Side chain choices for a minibinder against transcription elongation factor 1 homolog

The surface covered by this binder, on transcription elongation factor 1 homolog from Mesangiospermae, consisted of a long loop and a neighboring helix with both hydrophobic and acidic side chains. The 75-residue minibinder lay across it with its first and third helices. All structures and binding outcomes here were computed, and none was measured.

Target sequence: MGKRKSTAKPPPKKRMDKLDTVFSCPFCNHGTGVECRLDMKNLIGEASCRICQESFSTTINALTEPIDIYSEWIDECERVNNYEDDG

Starting binder: SRRMKIMIKLLQEIPKILAHVRALPKDDPEVRRKRRQLEAIIAEAQANLRDNAQLYQRMMSLWKEGIALIKRYRQ

Predicted complex (target, then binder):
């Protein structure tokens, strides 16, 4: 059976059941300082760093995961930085 | 600059998303496309690690798109 070597094996269905819930803080350079919390009753997600105590809150929905909250926080940090560049 | 520090952090996180995308079915053209885009943005960010708003926006967009693709396969 001299077929070319290919990735004919079925790919894994998924590598992880769940994306990470702990992230690097954009301010204090600590690799696992950020934790995210989802309040599905009030539809509020919160990311906070236990080291520098910076935090971020945003509206969430049933499909929101911790990494989405972190993504919004990082994007917000970049937006604030643009305003501080100069007035 | 603060943007550059944020880009460094994102550069640490994007490879984790790339690993998830690499585990998705390779026979899906969108999976292959996203994998290539994530690989390319990592290389570009490493080569151009400077305060660059356009590069940041592309990194963040691909980060979010990669996450969305992964979630589609987990449903």
């Amino acid at each position: 059976m001299g077929k070319r070597k290919s990735t004919a094996k079925p790919p894994p269905k998924k590598r992880m059941d769940k994306l990470d819930t702990v992230f690097s803080c954009p301010f204090c350079n600590h690799g696992t300082g950020v934790e995210c919390r989802l309040d599905m009753k009030n539809l509020i997600g919160e990311a906070s760093c236990r080291i520098c105590q910076e935090s971020f809150s945003t509206t969430i929905n049933a499909l929101t995961e911790p990494i989405d909250i972190y993504s919004e926080w990082i994007d917000e940090c970049e937006r604030v930085n643009n305003y501080e560049d100069d007035g | 600059s603060r943007r550059m520090k944020i880009m460094i952090k994102l550069l640490q996180e994007i490879p984790k998303i790339l690993a998830h995308v690499r585990a998705l079915p390779k026979d899906d053209p969108e999976v292959r496309r996203k994998r290539r885009q994530l690989e390319a943005i990592i290389a570009e960010a490493q080569a151009n690690l400077r305060d660059n708003a356009q590069l940041y926006q592309r990194m963040m967009s691909l980060w979010k798109e990669g996450i969305a693709l992964i979630k589609r396969y987990r449903q």

Each candidate made one edit to the template, meaning the best binder up to that point.

Lys9Ala, in helix 1, gave a large predicted gain and became the template. Lysine had rested against target Pro26 and hydrogen bonded to Asn29. Alanine sat against target Ser24 and Pro26, with a backbone hydrogen bond to Ser24, while binder Lys5, Ile8 and Leu10 picked up contacts. The small side chain probably let the helix settle closer to the loop.

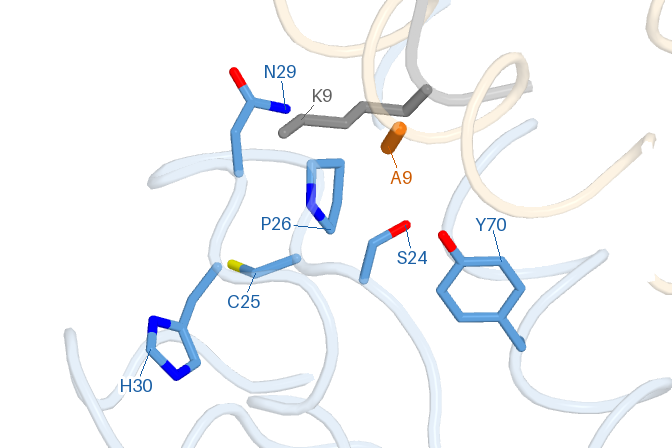
Lys9Ala, with the old side chain gray, the new one orange, and target residues including Ser24, Pro26 and Asn29 blue. These views use one predicted model apiece and draw its polar contacts as dashes; the text goes by what most predictions agree on, which may be fewer bonds.

Arg3Lys, near the start of helix 1, came out behind in the prediction. Arginine had formed a salt bridge with target Glu78 and a hydrogen bond to Asn82, whereas lysine only grazed Asn81. Positive charge alone apparently could not replace arginine's reach and broad hydrogen bonding group.

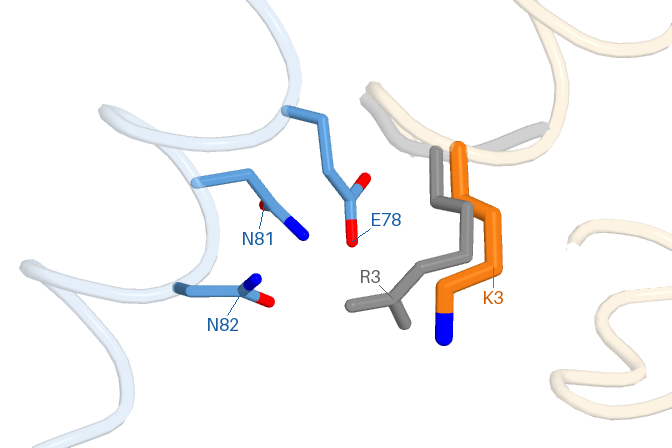
Arg3Lys beside target Glu78, Asn81 and Asn82.

Predicted binding was far weaker with Glu13Lys. This helix 1 glutamate had lain against target Phe23 and Tyr70 and hydrogen bonded to the side chain and backbone of Ser24. Lysine might seem a better neighbor for target Asp20, but it cannot accept hydrogen bonds. The candidate could not be placed reliably, so its contacts were unknown.

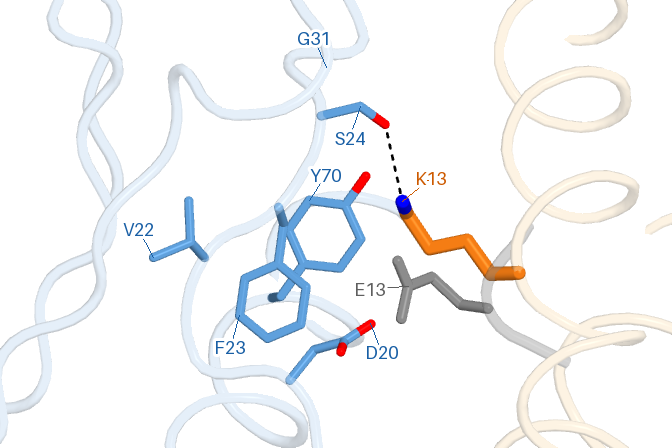
Glu13Lys with target Asp20, Phe23, Ser24 and Tyr70.

Tyr56Phe, in helix 3, was expected to enhance affinity and was carried forward. The ring stayed against target Ile74 and Glu78, while the hydrogen bond to Asp75 disappeared, as did binder Leu10's contact with target Ile74. The hydroxyl seemed dispensable, though these contacts did not explain the gain.

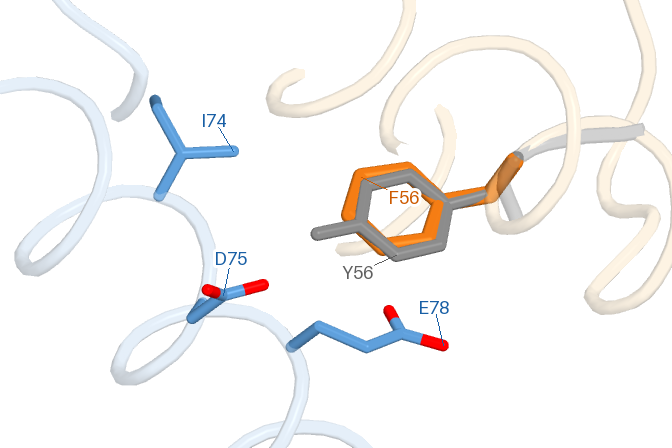
Tyr56Phe near target Ile74, Asp75 and Glu78.

Arg2Met lowered predicted affinity. Arginine had touched target Asn81, and methionine added Pro26, Phe27 and Cys77. However, binder Arg3 lost its bonds to target Glu78 and Asn82, which may have outweighed the extra hydrophobic contact.

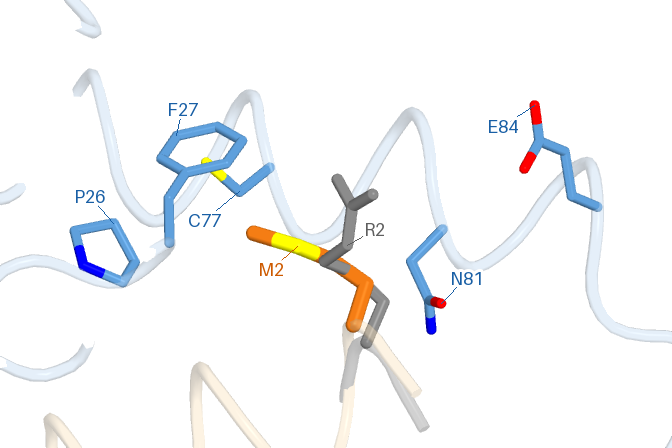
Arg2Met among target Pro26, Phe27, Cys77 and Asn81.

In the middle of helix 3, Trp63Leu brought a predicted loss. Tryptophan had covered target Ile67 and Tyr70 and hydrogen bonded to Ser71. Leucine only brushed Ser71, suggesting that it was too small to span this patch.

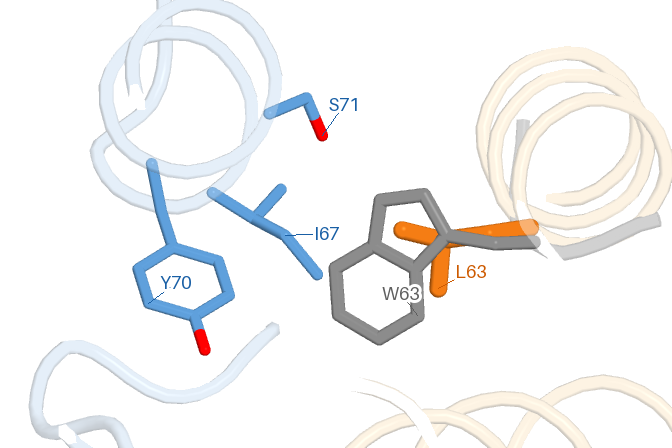
Trp63Leu with target Ile67, Tyr70 and Ser71.

Lys71Arg left predicted affinity about the same, so the template kept lysine. Arginine preserved the salt bridge to target Asp68 and added one to Glu65. Exposed ion pairs compete with water, which may be why this addition near the end of helix 3 mattered little.

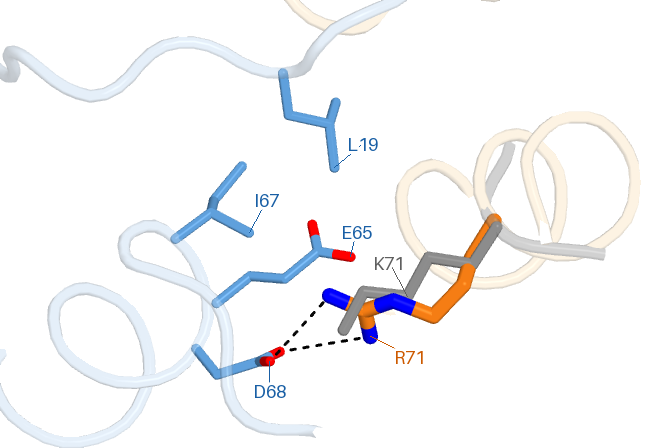
Lys71Arg beside target Glu65 and Asp68.

Ala9Thr was expected to reduce affinity. Threonine kept alanine's contacts with target Ser24 and Pro26 and added hydrogen bonds to Ser24, Cys25 and Asn29. Yet binder Gln12 lost its hydrogen bond to target Ser24, and binder Arg3 lost its bonds to target Glu78 and Asn82. As with lysine here, extra bulk may have disturbed how the helix sat.

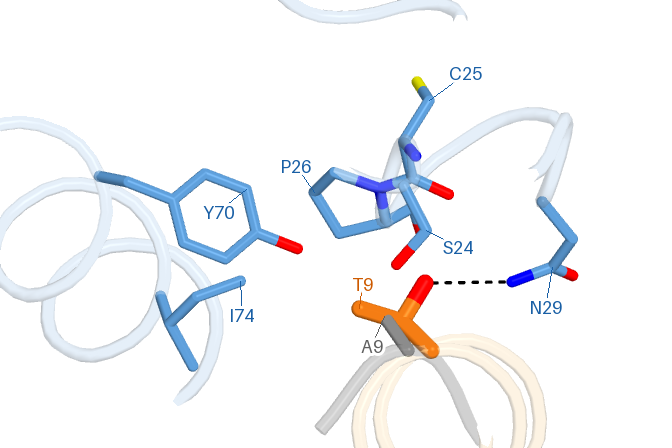
Ala9Thr with target Ser24, Cys25, Pro26 and Asn29.

The candidate carrying Ile67Tyr in helix 3 fell behind in the prediction. Both side chains touched the target's own Ile67, but binder Lys16 lost its salt bridge to target Asp20, and binder His20 came off target Leu19. The larger ring possibly displaced that part of the loop.

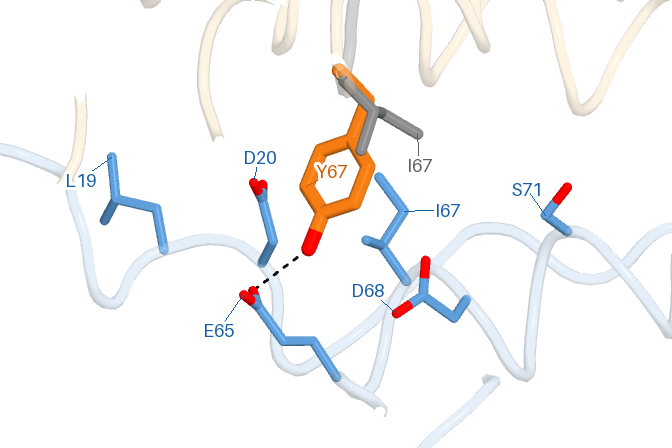
Binder edit Ile67Tyr near target Leu19, Asp20 and Ile67.

With Gln12Val, in helix 1, predicted binding was weaker. Glutamine had hydrogen bonded to target Ser24 and the backbone of Asn29, while valine merely rested on Ser24. Binder Arg3 also lost its polar contacts, so the cost may not have been purely local.

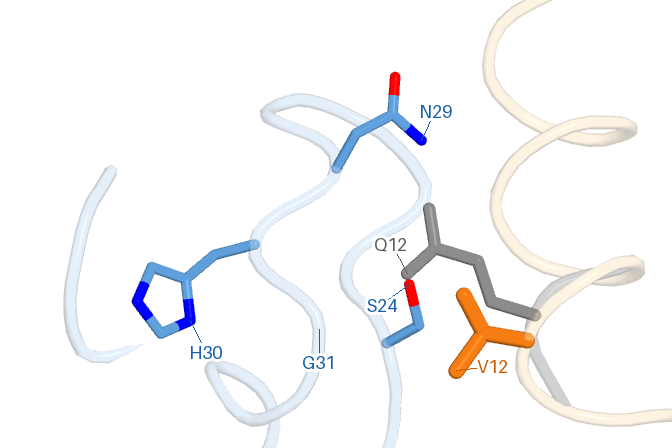
Gln12Val beside target Ser24 and Asn29.

Glu13Asn produced a large predicted loss. Asparagine still touched target Phe23, hydrogen bonded to Ser24 and Tyr70, and avoided the like charge of Asp20, but it lacked glutamate's bond to the Ser24 backbone. Together with the lysine result, this suggested a need for a long side chain that accepts hydrogen bonds.

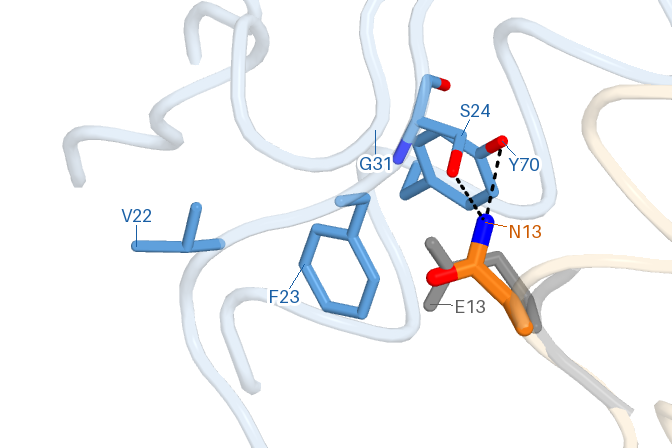
Glu13Asn among target Phe23, Ser24 and Tyr70.

Gln12Glu came out level in the prediction and was not kept. Glutamate retained the hydrogen bond to target Ser24 but not the one to the Asn29 backbone. Set beside valine, this pointed to the Ser24 bond as the more useful one in this template.

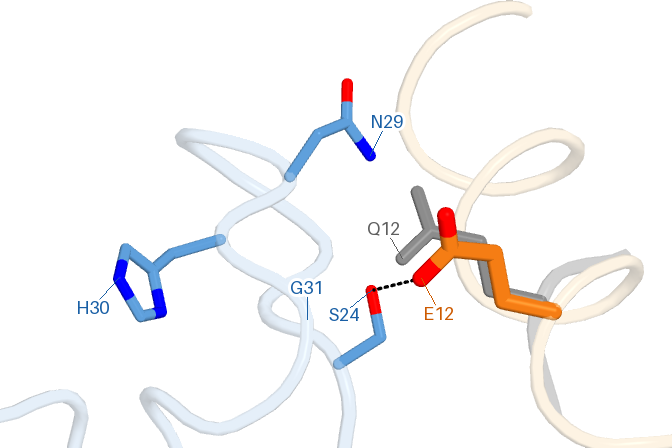
Gln12Glu with target Ser24 and Asn29.

Predicted affinity was higher with Ile6Gln, which joined Ala9 and Phe56 in the template. Isoleucine had touched target Cys77 from helix 1. Glutamine kept that contact, reached Pro26 and hydrogen bonded to Asn81, although binder Gln12 lost its bond to target Ser24. The site seemed to suit a side chain that packs along its length and ends in a polar group.

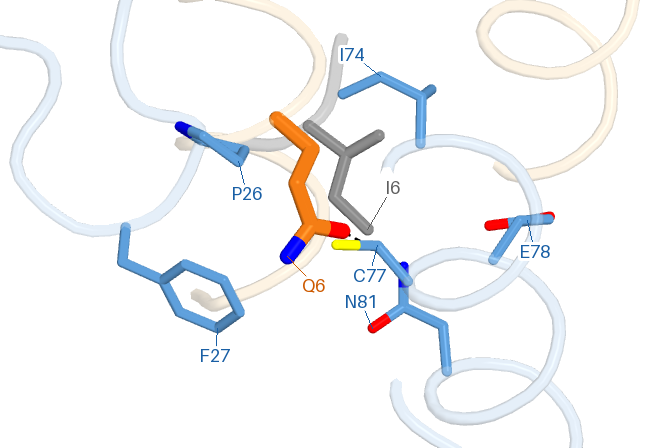
Ile6Gln near target Pro26, Cys77 and Asn81.

Trp63Ser came out far behind in the prediction. Tryptophan had lain across target Ile67, Tyr70 and Ser71, and with serine no dependable binding arrangement emerged. As with leaving only a leucine here, losing the broad ring was the likely cause.

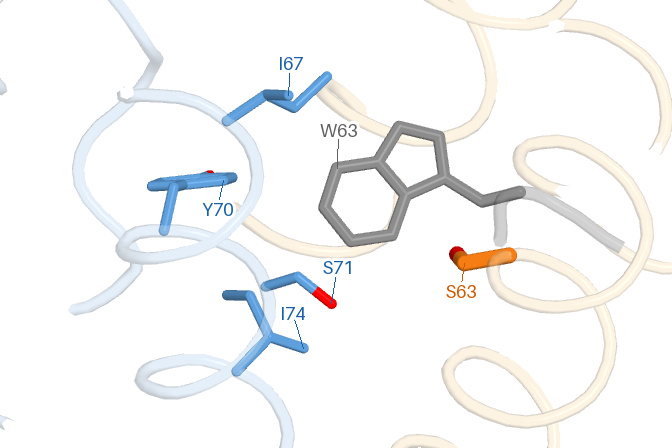
Trp63Ser laid onto the template's pose, with target Ile67, Tyr70, Ser71 and Ile74.

Arg3Lys, made this time on the updated template, was again a predicted loss. Lysine stayed against target Asn81 but formed its salt bridge with Asp85 instead of Glu78. Both lysine candidates lacked the Glu78 pairing, which suggested that this particular partner mattered.

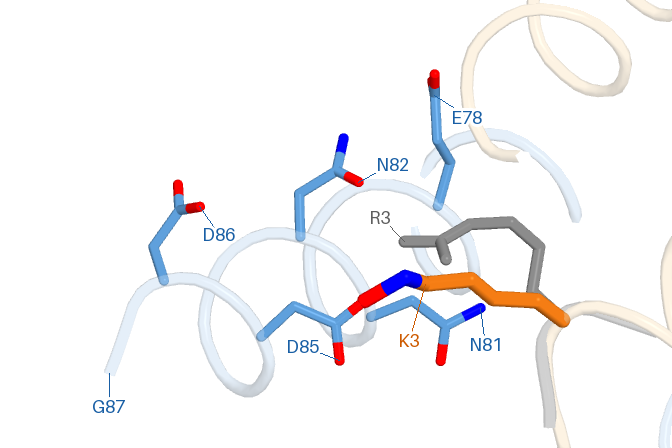
Arg3Lys with target Glu78, Asn81 and Asp85.

Ala19Lys made no appreciable difference to predicted binding and was set aside. Alanine, late in helix 1, had only skimmed target Met16, and lysine found no lasting partner. Binder Arg3 gained a salt bridge to target Asp85 without evident benefit.

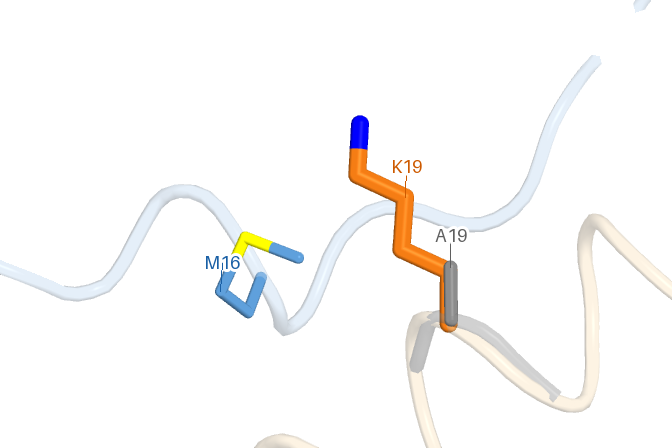
Ala19Lys near target Met16.

Ala19Gly also left predicted affinity essentially unchanged, and alanine stayed. Glycine made no consistent contact, though binder Leu24 reached target Met16 and binder Arg3 paired with target Asp85. Position 19 appeared to lie outside the working interface.

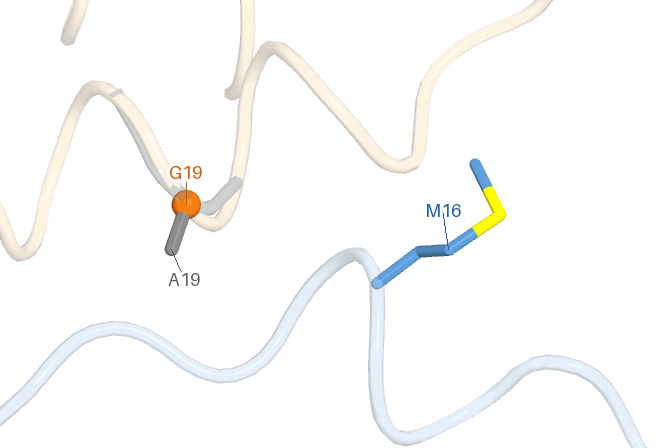
Ala19Gly beside target Met16.

The best design overall combined Ile6Gln, Lys9Ala and Tyr56Phe. Its interface was modelled with confidence, and its predicted binding was far stronger than that of the starting binder.

Final binder: SRRMKQMIALLQEIPKILAHVRALPKDDPEVRRKRRQLEAIIAEAQANLRDNAQLFQRMMSLWKEGIALIKRYRQ

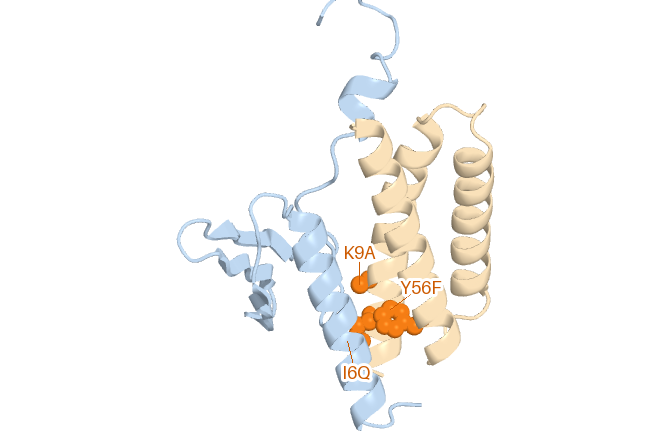
The final complex, with the target pale blue, the binder pale orange, and the side chains from Ile6Gln, Lys9Ala and Tyr56Phe as orange spheres.

On binder helix 1, the predictions favored a small alanine at 9 against the target loop, glutamate at 13 bonding to target Ser24, glutamine at 6 reaching target Asn81, and arginine at 3 paired with target Glu78. Either glutamine or glutamate served at 12. On helix 3, they favored tryptophan at 63 and phenylalanine at 56 along the target helix, with either lysine or arginine at 71.

The predictions ran most strongly against replacing binder Glu13 or shrinking Trp63 to serine. They also disfavored extra bulk at 9 or 67, leucine at 63, valine at 12, lysine at 3 and methionine at 2, even where the new side chain made more contacts of its own.